The target was Meiotically up-regulated protein 113, or possibly one domain of it, from an unclassified Caudoviricetes virus. Its binding site was a largely helical surface, mixing charged and hydrophobic side chains and bordered by loops. The binder was an antibody Fv.

Target sequence: MNEQRLYLMENSAQLRKIGVAKNPLTRKRQLELASGQRIKILKCWETVGVKALEVERSLHVQYARRRLQGEWFAYIGIPEIEMLSGYDLIECNHDGSIRRRT

Starting design: VH: EVQLVESGGGLVQPGGSLRLSCAASGFSDGLPNMHWVRQAPGKGLEWVAYINTVIGKTYYADSVKGRFTISADTSKNTAYLQMNSLRAEDTAVYYCARYSLPPPKRPGSNSLSNYWGQGTLVTVSS VL: DIQMTQSPSSLSASVGDRVTITCRASQSISNSLAWYQQKPGKAPKLLIYSVSYLQSGVPSRFSGSRSGTDFTLTISSLQPEDFATYYCQQQYSGRLTFGQGTKVEIK

In silico complex, binder last:
Amino acid sequence: MNEQRLYLMENSAQLRKIGVAKNPLTRKRQLELASGQRIKILKCWETVGVKALEVERSLHVQYARRRLQGEWFAYIGIPEIEMLSGYDLIECNHDGSIRRRT
Amino acid sequence: EVQLVESGGGLVQPGGSLRLSCAASGFSDGLPNMHWVRQAPGKGLEWVAYINTVIGKTYYADSVKGRFTISADTSKNTAYLQMNSLRAEDTAVYYCARYSLPPPKRPGSNSLSNYWGQGTLVTVSS
Amino acid sequence: DIQMTQSPSSLSASVGDRVTITCRASQSISNSLAWYQQKPGKAPKLLIYSVSYLQSGVPSRFSGSRSGTDFTLTISSLQPEDFATYYCQQQYSGRLTFGQGTKVEIK
Repeated sequence: MNEQRLYLMENSAQLRKIGVAKNPLTRKRQLELASGQRIKILKCWETVGVKALEVERSLHVQYARRRLQGEWFAYIGIPEIEMLSGYDLIECNHDGSIRRRT
Repeated sequence: EVQLVESGGGLVQPGGSLRLSCAASGFSDGLPNMHWVRQAPGKGLEWVAYINTVIGKTYYADSVKGRFTISADTSKNTAYLQMNSLRAEDTAVYYCARYSLPPPKRPGSNSLSNYWGQGTLVTVSS
Repeated sequence: DIQMTQSPSSLSASVGDRVTITCRASQSISNSLAWYQQKPGKAPKLLIYSVSYLQSGVPSRFSGSRSGTDFTLTISSLQPEDFATYYCQQQYSGRLTFGQGTKVEIK
């Protein structure tokens, strides 16, 4: 069973990364250690009915003209991610755990 | 300079078939998504179908599921709607539409864009 | 399917009036709601996405808000060019359903 979550993070240069991880907090620390930069988690989502990795791939295609360095992009907003995704995105906690649904 | 153009509409008898095309031009991000939306004369908008071309996932309104098929040929920047077993209630103007993230004009600007074609009329009557 | 119940179906108003249009979703859709404007014979135009984010070029007299599953489009001071039909659309899933529309007419 795939428990990966979609996340949006921002580094100290204000570039943003759309990625996947089982635990975004752990991934954030790995990225901070590798880069020496502070990184913020802006939002995390559970994907419903589709793998998080497929949503990530689709978003990377749609944001391609804003890519600057590897998987770091400029000018990505949460509203645009949520609008452009044709998939169910449900906000989850930064550690990847599910919030209670209403 | 971006443009969506629908074609393939016309008069058809109940039970017949039509294939609509939506040709995209001027987009630098390919064709990652496309929607079909219809509007019966004097009525509101009704979403019909959606395709995510990157992963091949499709969605249909209950009113057309099993009769209509959305597809795309990304090498031709064209989406299609194959409409089979047409009924009088399928009579409508059919629009194709998509979202895009063009290069931002300046830092911090909202740059999400929504594009629609002009529509193509499908009339289903005997 | 997620049903979007839009009200009123039509309204009459004068230039300068404050106009409020509502949509209710049949289930939670988070902030995945857009508002469109359509004039006769034209394709729809996106006004607002993700509840409250104005599309580029949309006047600031348009605003959107959410309370739970209730969503509101407000035009603070109606202008002659605002007489049109307005639709909400949910985008929570790939089944992108519209409300029934609200026709805003000259009183």

Every structure and outcome here was computed, and none was verified by measurement. Each variant was made from the best design so far, the incumbent, and compared with it. Numbering runs sequentially along each chain. Binder residues are marked VH or VL, and unmarked residues belong to the target.

## VH S100G

VH Ser100, in CDR-H3, formed a hydrogen bond with Arg65. In the S100G variant, the predicted interaction with the target was greatly weakened, and no reliable pose emerged. Glycine removes the hydroxyl and loosens the backbone, either of which may have mattered in this design.

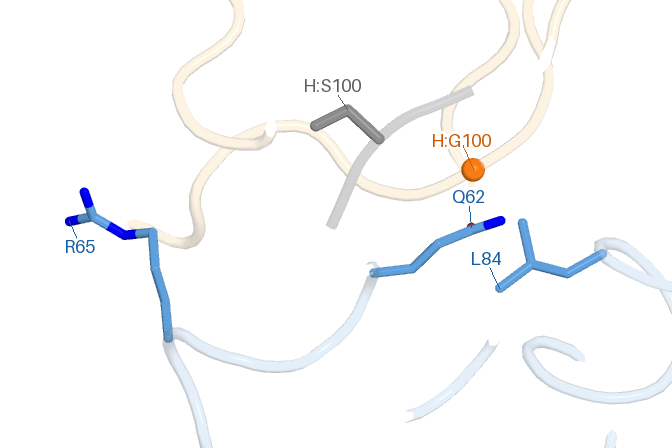
VH S100G beside Gln62, Arg65 and Leu84, with the old side chain gray, the new one orange and target residues blue. Throughout, dashed lines are the polar contacts of just the one model drawn; the text follows the consensus of the predictions, so the two can differ.

## VL S32N

VL Ser32, in CDR-L1, had no consistent contact with the target. The model reported essentially unaltered binding for S32N. The longer asparagine only grazed Glu82, probably too lightly to help, and the starting design remained the incumbent.

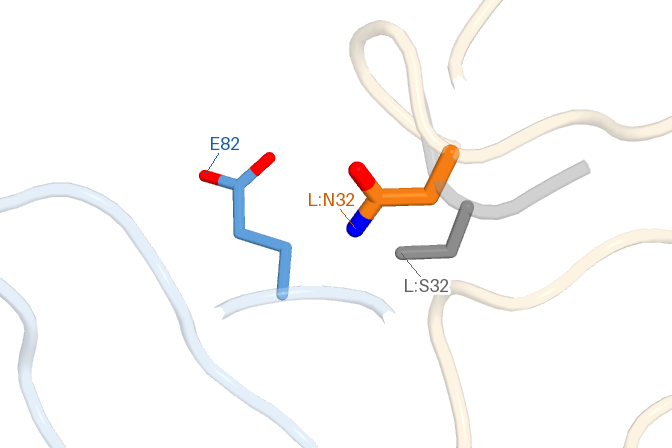
VL S32N near Glu82.

## VH P102E

VH Pro102, in CDR-H3, made a backbone hydrogen bond to Arg66. P102E probably left the binder holding the target far less tightly, and the model could not place it with confidence. Glutamate might seem suited to nearby arginines, but proline's ring may have held the backbone in shape for that bond.

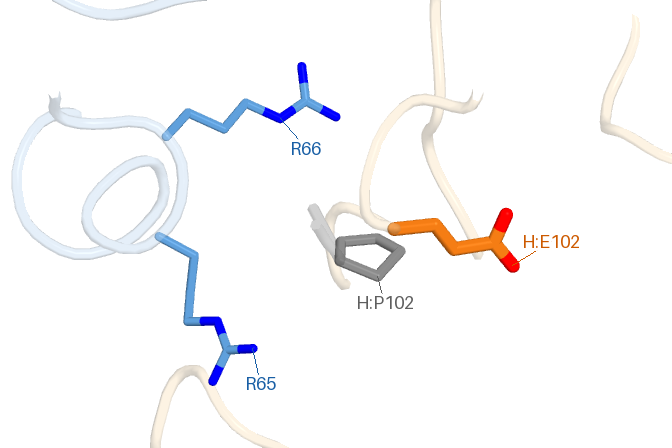
VH P102E with Arg65 and Arg66.

## VL A34I and VL Y49R

VL Ala34, in CDR-L1, brushed Met83. The framework residue VL Tyr49 lay against Pro79, Glu80 and Met83 and hydrogen-bonded to Glu80. What the pair did to predicted binding was weaken it sharply, leaving no dependable pose. Losing the aromatic ring or crowding the interface with isoleucine could each explain this.

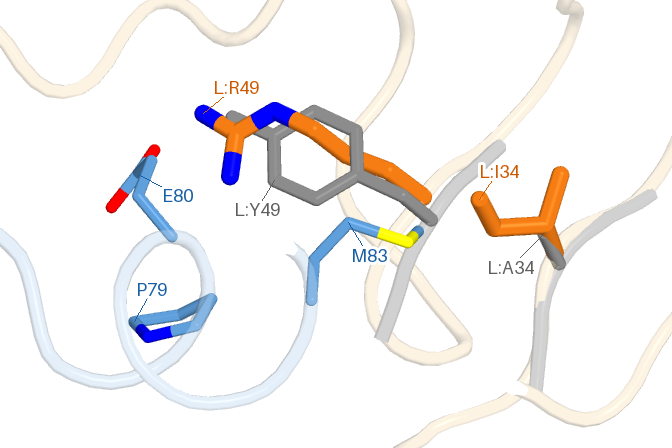
VL Y49R and VL A34I laid onto the earlier pose, with Pro79, Glu80 and Met83.

## VH D29L

VH Asp29, in CDR-H1, rested against Arg65 and formed a salt bridge with it. For the D29L variant, predicted affinity fell steeply, and no convincing pose was found. Leucine is similar in size but uncharged, and likely made a poor neighbor for this polar patch.

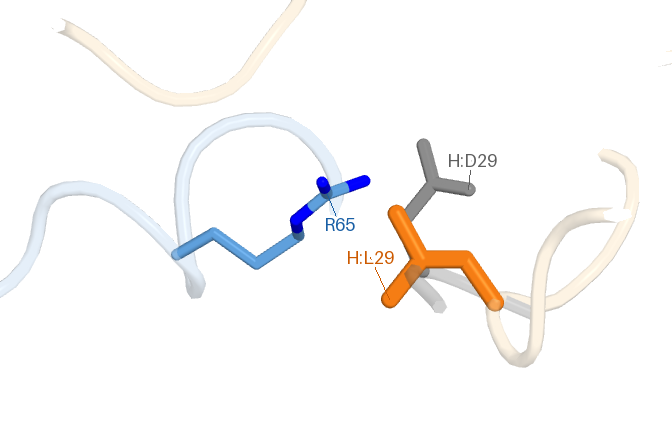
VH D29L beside Arg65.

## VH L112V and VL Y53A

VH Leu112, in CDR-H3, packed against Met83 and Leu84, while VL Tyr53, in CDR-L2, covered Pro79. In the model, these substitutions together seemed highly unfavorable to binding, and the pose became uncertain. Both shortened side chains over a hydrophobic patch, plausibly leaving gaps, though their separate costs were unknown.

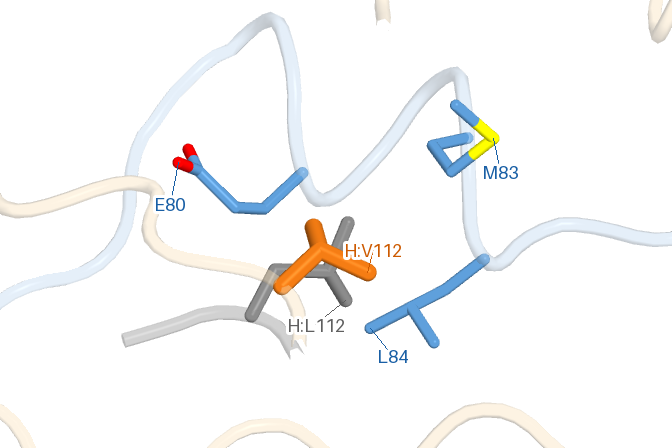
VH L112V laid onto the earlier pose, with Glu80, Met83 and Leu84.

## VL S93R

VL Ser93, in CDR-L3, made no lasting contact with the target. In the S93R variant, the predicted interaction was greatly strengthened, and it became the incumbent.

The arginine lay against Val48, and its backbone hydrogen-bonded to Asp88. Elsewhere, VH Lys57 gained a salt bridge with Glu54, and VH Tyr59 a hydrogen bond to Tyr87. VH Asp29 traded its Arg65 contacts for packing against Gln62, and VH Ser28 lost its bond to Arg65. Arginine's long reach may have anchored the Fv in a slightly better seat; it formed no salt bridge itself.

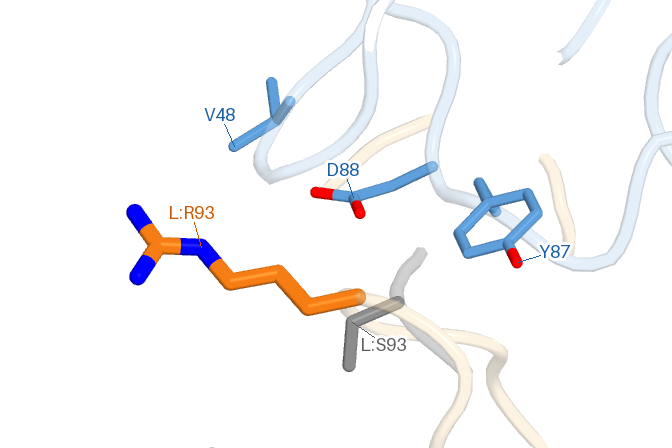
VL S93R with Val48, Tyr87 and Asp88, the old binder laid onto the new pose.

## VH K57T and VH P107I

VH Lys57, in CDR-H2, now paired with Glu54, while VH Pro107, in CDR-H3, lightly touched Tyr75. The model gave severely impaired binding for the pair. The threonine hydrogen-bonded to Tyr87, but VH Tyr59 lost its own bond there, and the isoleucine found no steady partner. The missing salt bridge or an altered CDR-H3 shape could have been responsible.

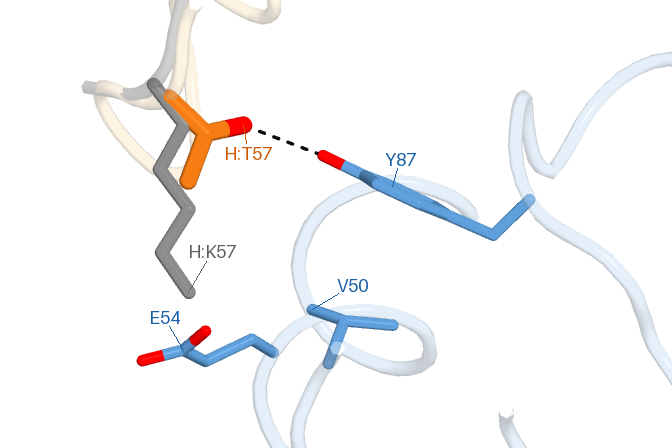
VH K57T with Val50, Glu54 and Tyr87.

## VH D29P

In the incumbent, VH Asp29 leaned on Gln62. D29P probably left the binder gripping far less tightly, with no trustworthy pose. Since the Arg65 salt bridge was already gone, the results with leucine and proline together suggested that aspartate's polarity or its effect on loop shape mattered beyond that pairing.

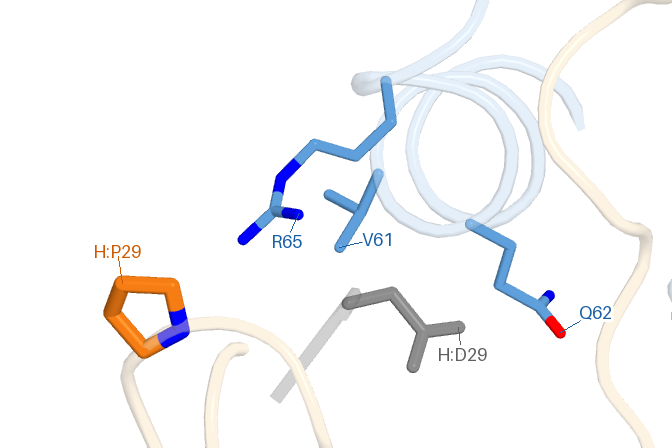
VH D29P laid onto the earlier pose, with Val61, Gln62 and Arg65.

## VL S30I

VL Ser30, in CDR-L1, sat against Asp88. The predicted effect of S30I was to weaken binding. Isoleucine made no stable contact, the VH bonds to Glu54 and Tyr87 disappeared, and the original Arg65 contacts returned. A bulkier, nonpolar side chain probably fitted poorly beside the carboxylate.

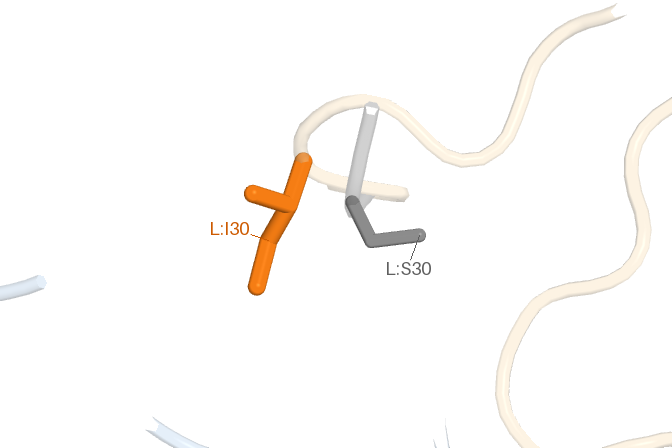
VL S30I, the old binder laid onto the new pose, with no target residue close enough to draw.

## VH R98Y

VH Arg98, at the base of CDR-H3, only skimmed Gln62. For the R98Y variant, computed affinity dropped sharply. The tyrosine had no regular target contact, and contacts with Gln62, Tyr87 and Asp88 were lost elsewhere. So slight an original contact hardly explained this; the arginine may have supported the loop's shape.

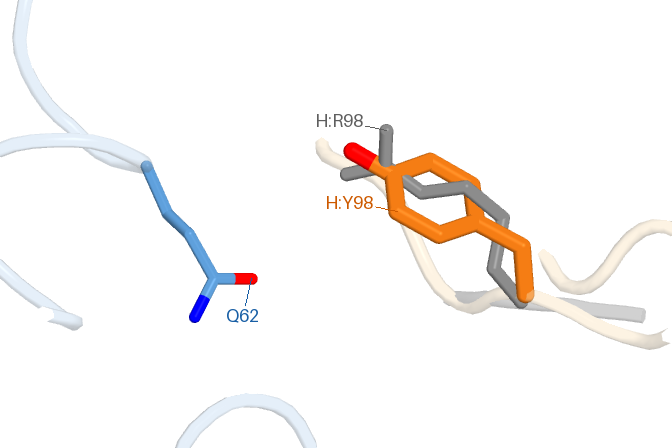
VH R98Y near Gln62.

## VH Y59L

VH Tyr59, in CDR-H2, both packed against Tyr87 and hydrogen-bonded to it. Placed in the incumbent, Y59L appeared unfavorable to predicted binding. Leucine kept the packing but could not make the bond, and VL Ser30 slipped off Asp88. The tyrosine's hydroxyl likely contributed something that hydrophobic contact could not replace.

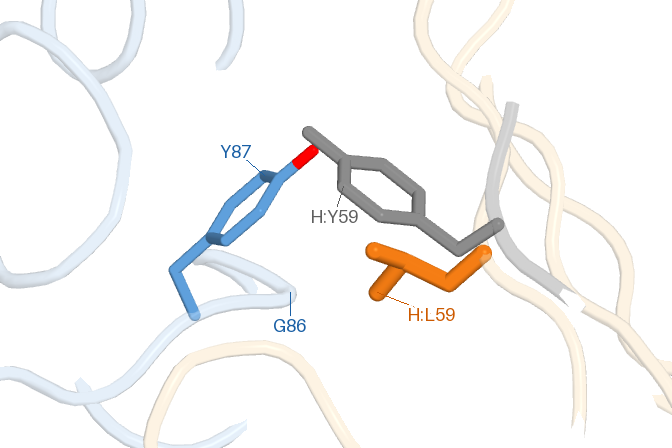
VH Y59L with Gly86 and Tyr87.

## VH Y99R and VL I29M

VH Tyr99, in CDR-H3, pressed against Met83, whereas VL Ile29, in CDR-L1, had no steady target contact. In this variant, the modelled interaction was much weakened. The arginine hydrogen-bonded to the backbone of Met83 in place of the ring's packing, and the new methionine found no partner. Lost aromatic cover was a plausible cause, though the VL substitution could have disturbed its own loop.

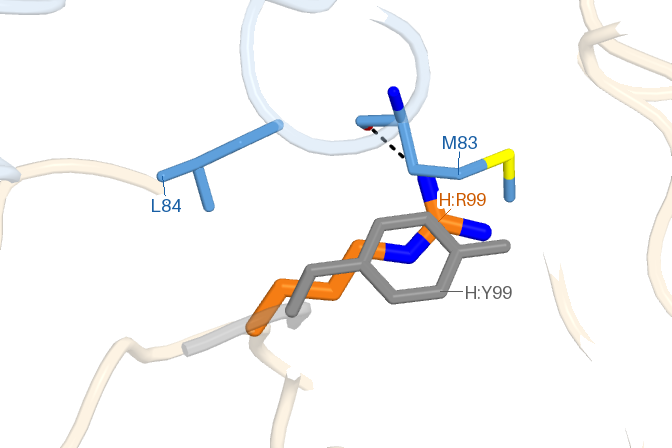
VH Y99R with Met83 and Leu84.

## VH V54T and VL S30W

VH Val54, in CDR-H2, nestled against Arg57, Ser58 and Val61, with a backbone hydrogen bond to Arg57. VL Ser30 adjoined Asp88. The model indicated impaired binding for the pair, and the Fv took a different pose. The threonine now bonded to Asp88, while the tryptophan lay against Arg65, Arg66 and Ala74. Either added polarity or added bulk may have unsettled the earlier arrangement.

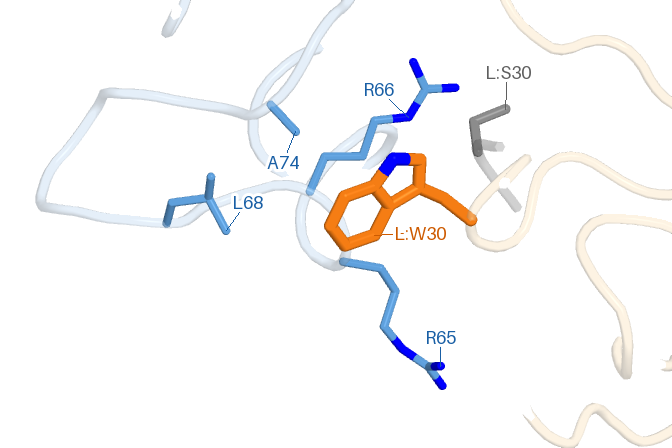
VL S30W with Arg65, Arg66, Leu68 and Ala74, the old binder laid onto the new pose.

## VH Y99S and VH G108A

VH Tyr99 covered Met83, and VH Gly108, further along CDR-H3, grazed Tyr75. Together, the substitutions probably left the binder holding on far less tightly. Serine barely reached Leu84, and alanine made no consistent contact. As with arginine at this position, the ring's packing on Met83 was gone, pointing to a need for it, although neither variant tested that alone.

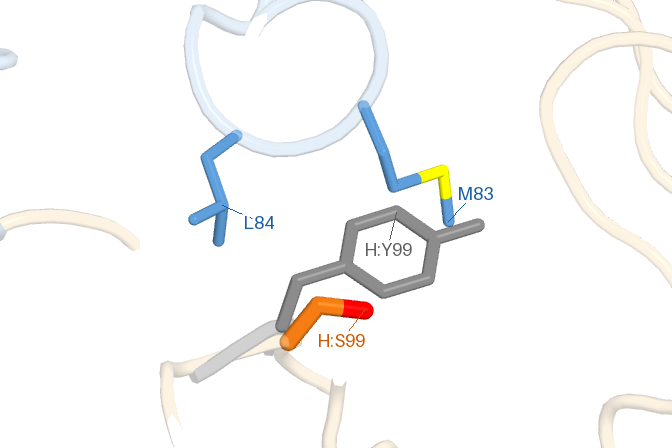
VH Y99S with Met83 and Leu84.

## VL S28N and VL Y49L

VL Ser28, in CDR-L1, brushed Arg101, while VL Tyr49 still spanned Pro79, Glu80 and Met83. What these substitutions did to computed binding was weaken it greatly. Leucine retained Pro79 and Met83 but lost Glu80, including the hydrogen bond, and asparagine made no lasting contact. Tyrosine's combination of ring and hydroxyl seemed hard to replace, though both of its replacements came with a second substitution.

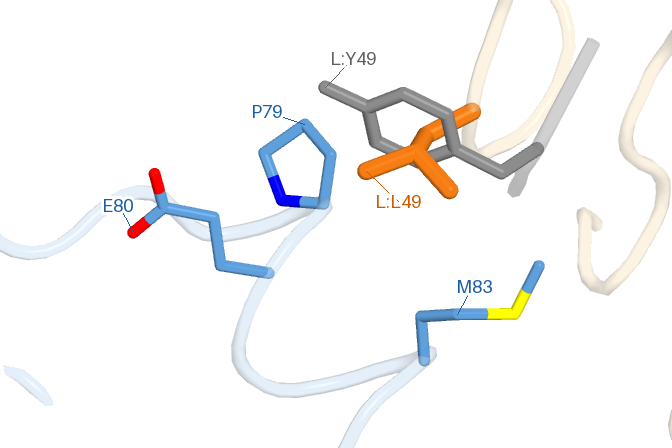
VL Y49L with Pro79, Glu80 and Met83.

## VH S100G and VL Y92S

By now VH Ser100 had no bond to Arg65 and merely grazed Leu84. VL Tyr92, in CDR-L3, lightly touched Asp88. For this variant, predicted affinity rose, and it became the incumbent.

The glycine still grazed Leu84, while the new VL Ser92 hydrogen-bonded to Asp88. That came despite lost bonds from VH Asn33 to Gln62, VL Ser32 to the Glu82 backbone, and the VL Arg93 backbone to Asp88. A compact hydroxyl may have suited Asp88 better, but neither substitution was tested alone in this background. Glycine, so costly in the starting design, was perhaps tolerated because the serine it replaced no longer held Arg65.

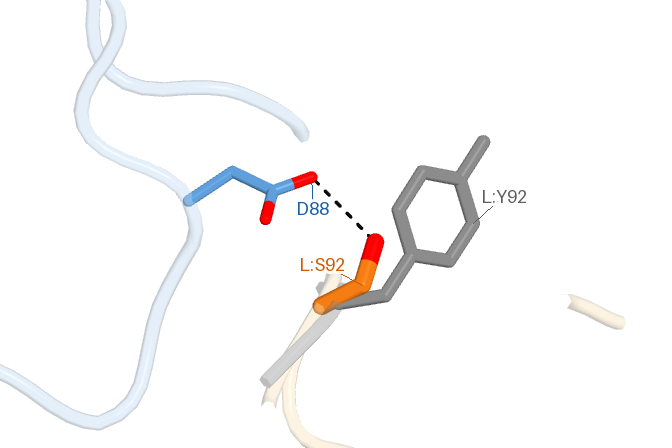
VL Y92S beside Asp88.

## VH S111G and VL S50T

VH Ser111, in CDR-H3, skimmed Glu80. VL Ser50, in CDR-L2, hydrogen-bonded to the backbone of Pro79 and lay against Pro79 and Met83. The pair seemed inconsequential for predicted binding and was not kept. Glycine still skimmed Glu80, and threonine preserved the serine's contacts while adding one with Glu82. Keeping the hydroxyl probably made that exchange easy to accommodate.

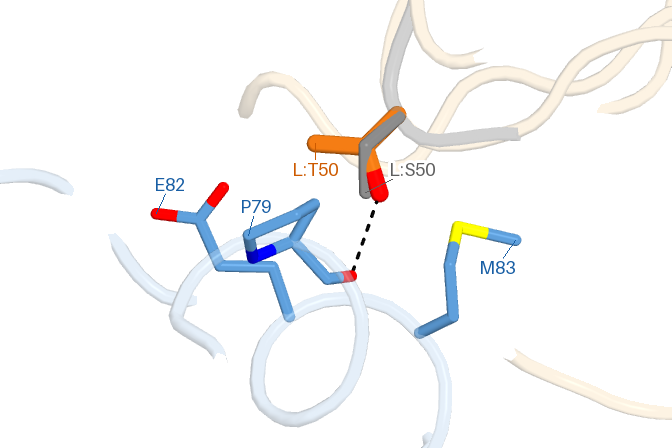
VL S50T with Pro79, Glu82 and Met83.

## What the target wants

The best design carried VL S93R, VL Y92S and VH S100G. It had a confidently modelled interface and was predicted to bind far better than the starting design.

Final design: VH: EVQLVESGGGLVQPGGSLRLSCAASGFSDGLPNMHWVRQAPGKGLEWVAYINTVIGKTYYADSVKGRFTISADTSKNTAYLQMNSLRAEDTAVYYCARYGLPPPKRPGSNSLSNYWGQGTLVTVSS VL: DIQMTQSPSSLSASVGDRVTITCRASQSISNSLAWYQQKPGKAPKLLIYSVSYLQSGVPSRFSGSRSGTDFTLTISSLQPEDFATYYCQQQSRGRLTFGQGTKVEIK

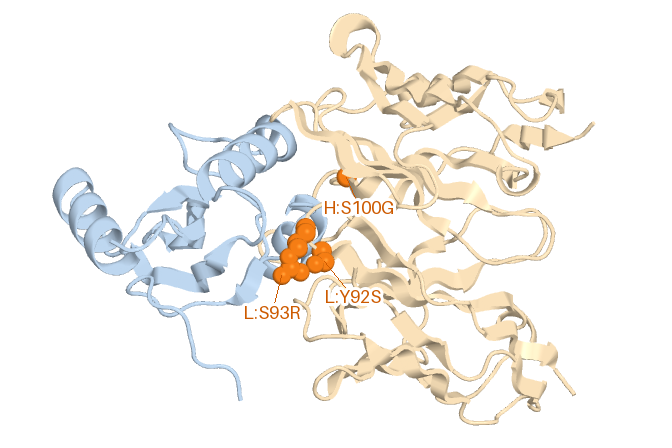
The final complex, with the target pale blue, the binder pale orange and side chains that differ from the start as orange spheres.

The predictions favored keeping large aromatic and aliphatic side chains over Pro79, Met83 and Leu84. VL Tyr49, VL Tyr53, VH Tyr99 and VH Leu112 supplied these, with VL Tyr49 also bonding to Glu80. Shrinking or charging them fared badly, though always in paired substitutions.

Around Asp88, the model preferred small hydroxyl side chains at VL 30 and VL 92, with a long arginine at VL 93 reaching Val48. It also favored a hydrogen-bonding tyrosine at VH 59 for Tyr87 and, less certainly, lysine at VH 57 for Glu54 and valine at VH 54 against Val61.

The predictions argued against bulk at VL 30, against nonpolar replacements for VH Asp29, and against disturbing VH Arg98 or VH Pro102, which probably shaped CDR-H3. Hydrogen bonds and salt bridges to Arg65 proved dispensable in the model once the binder engaged Val48, Glu54, Tyr87 and Asp88.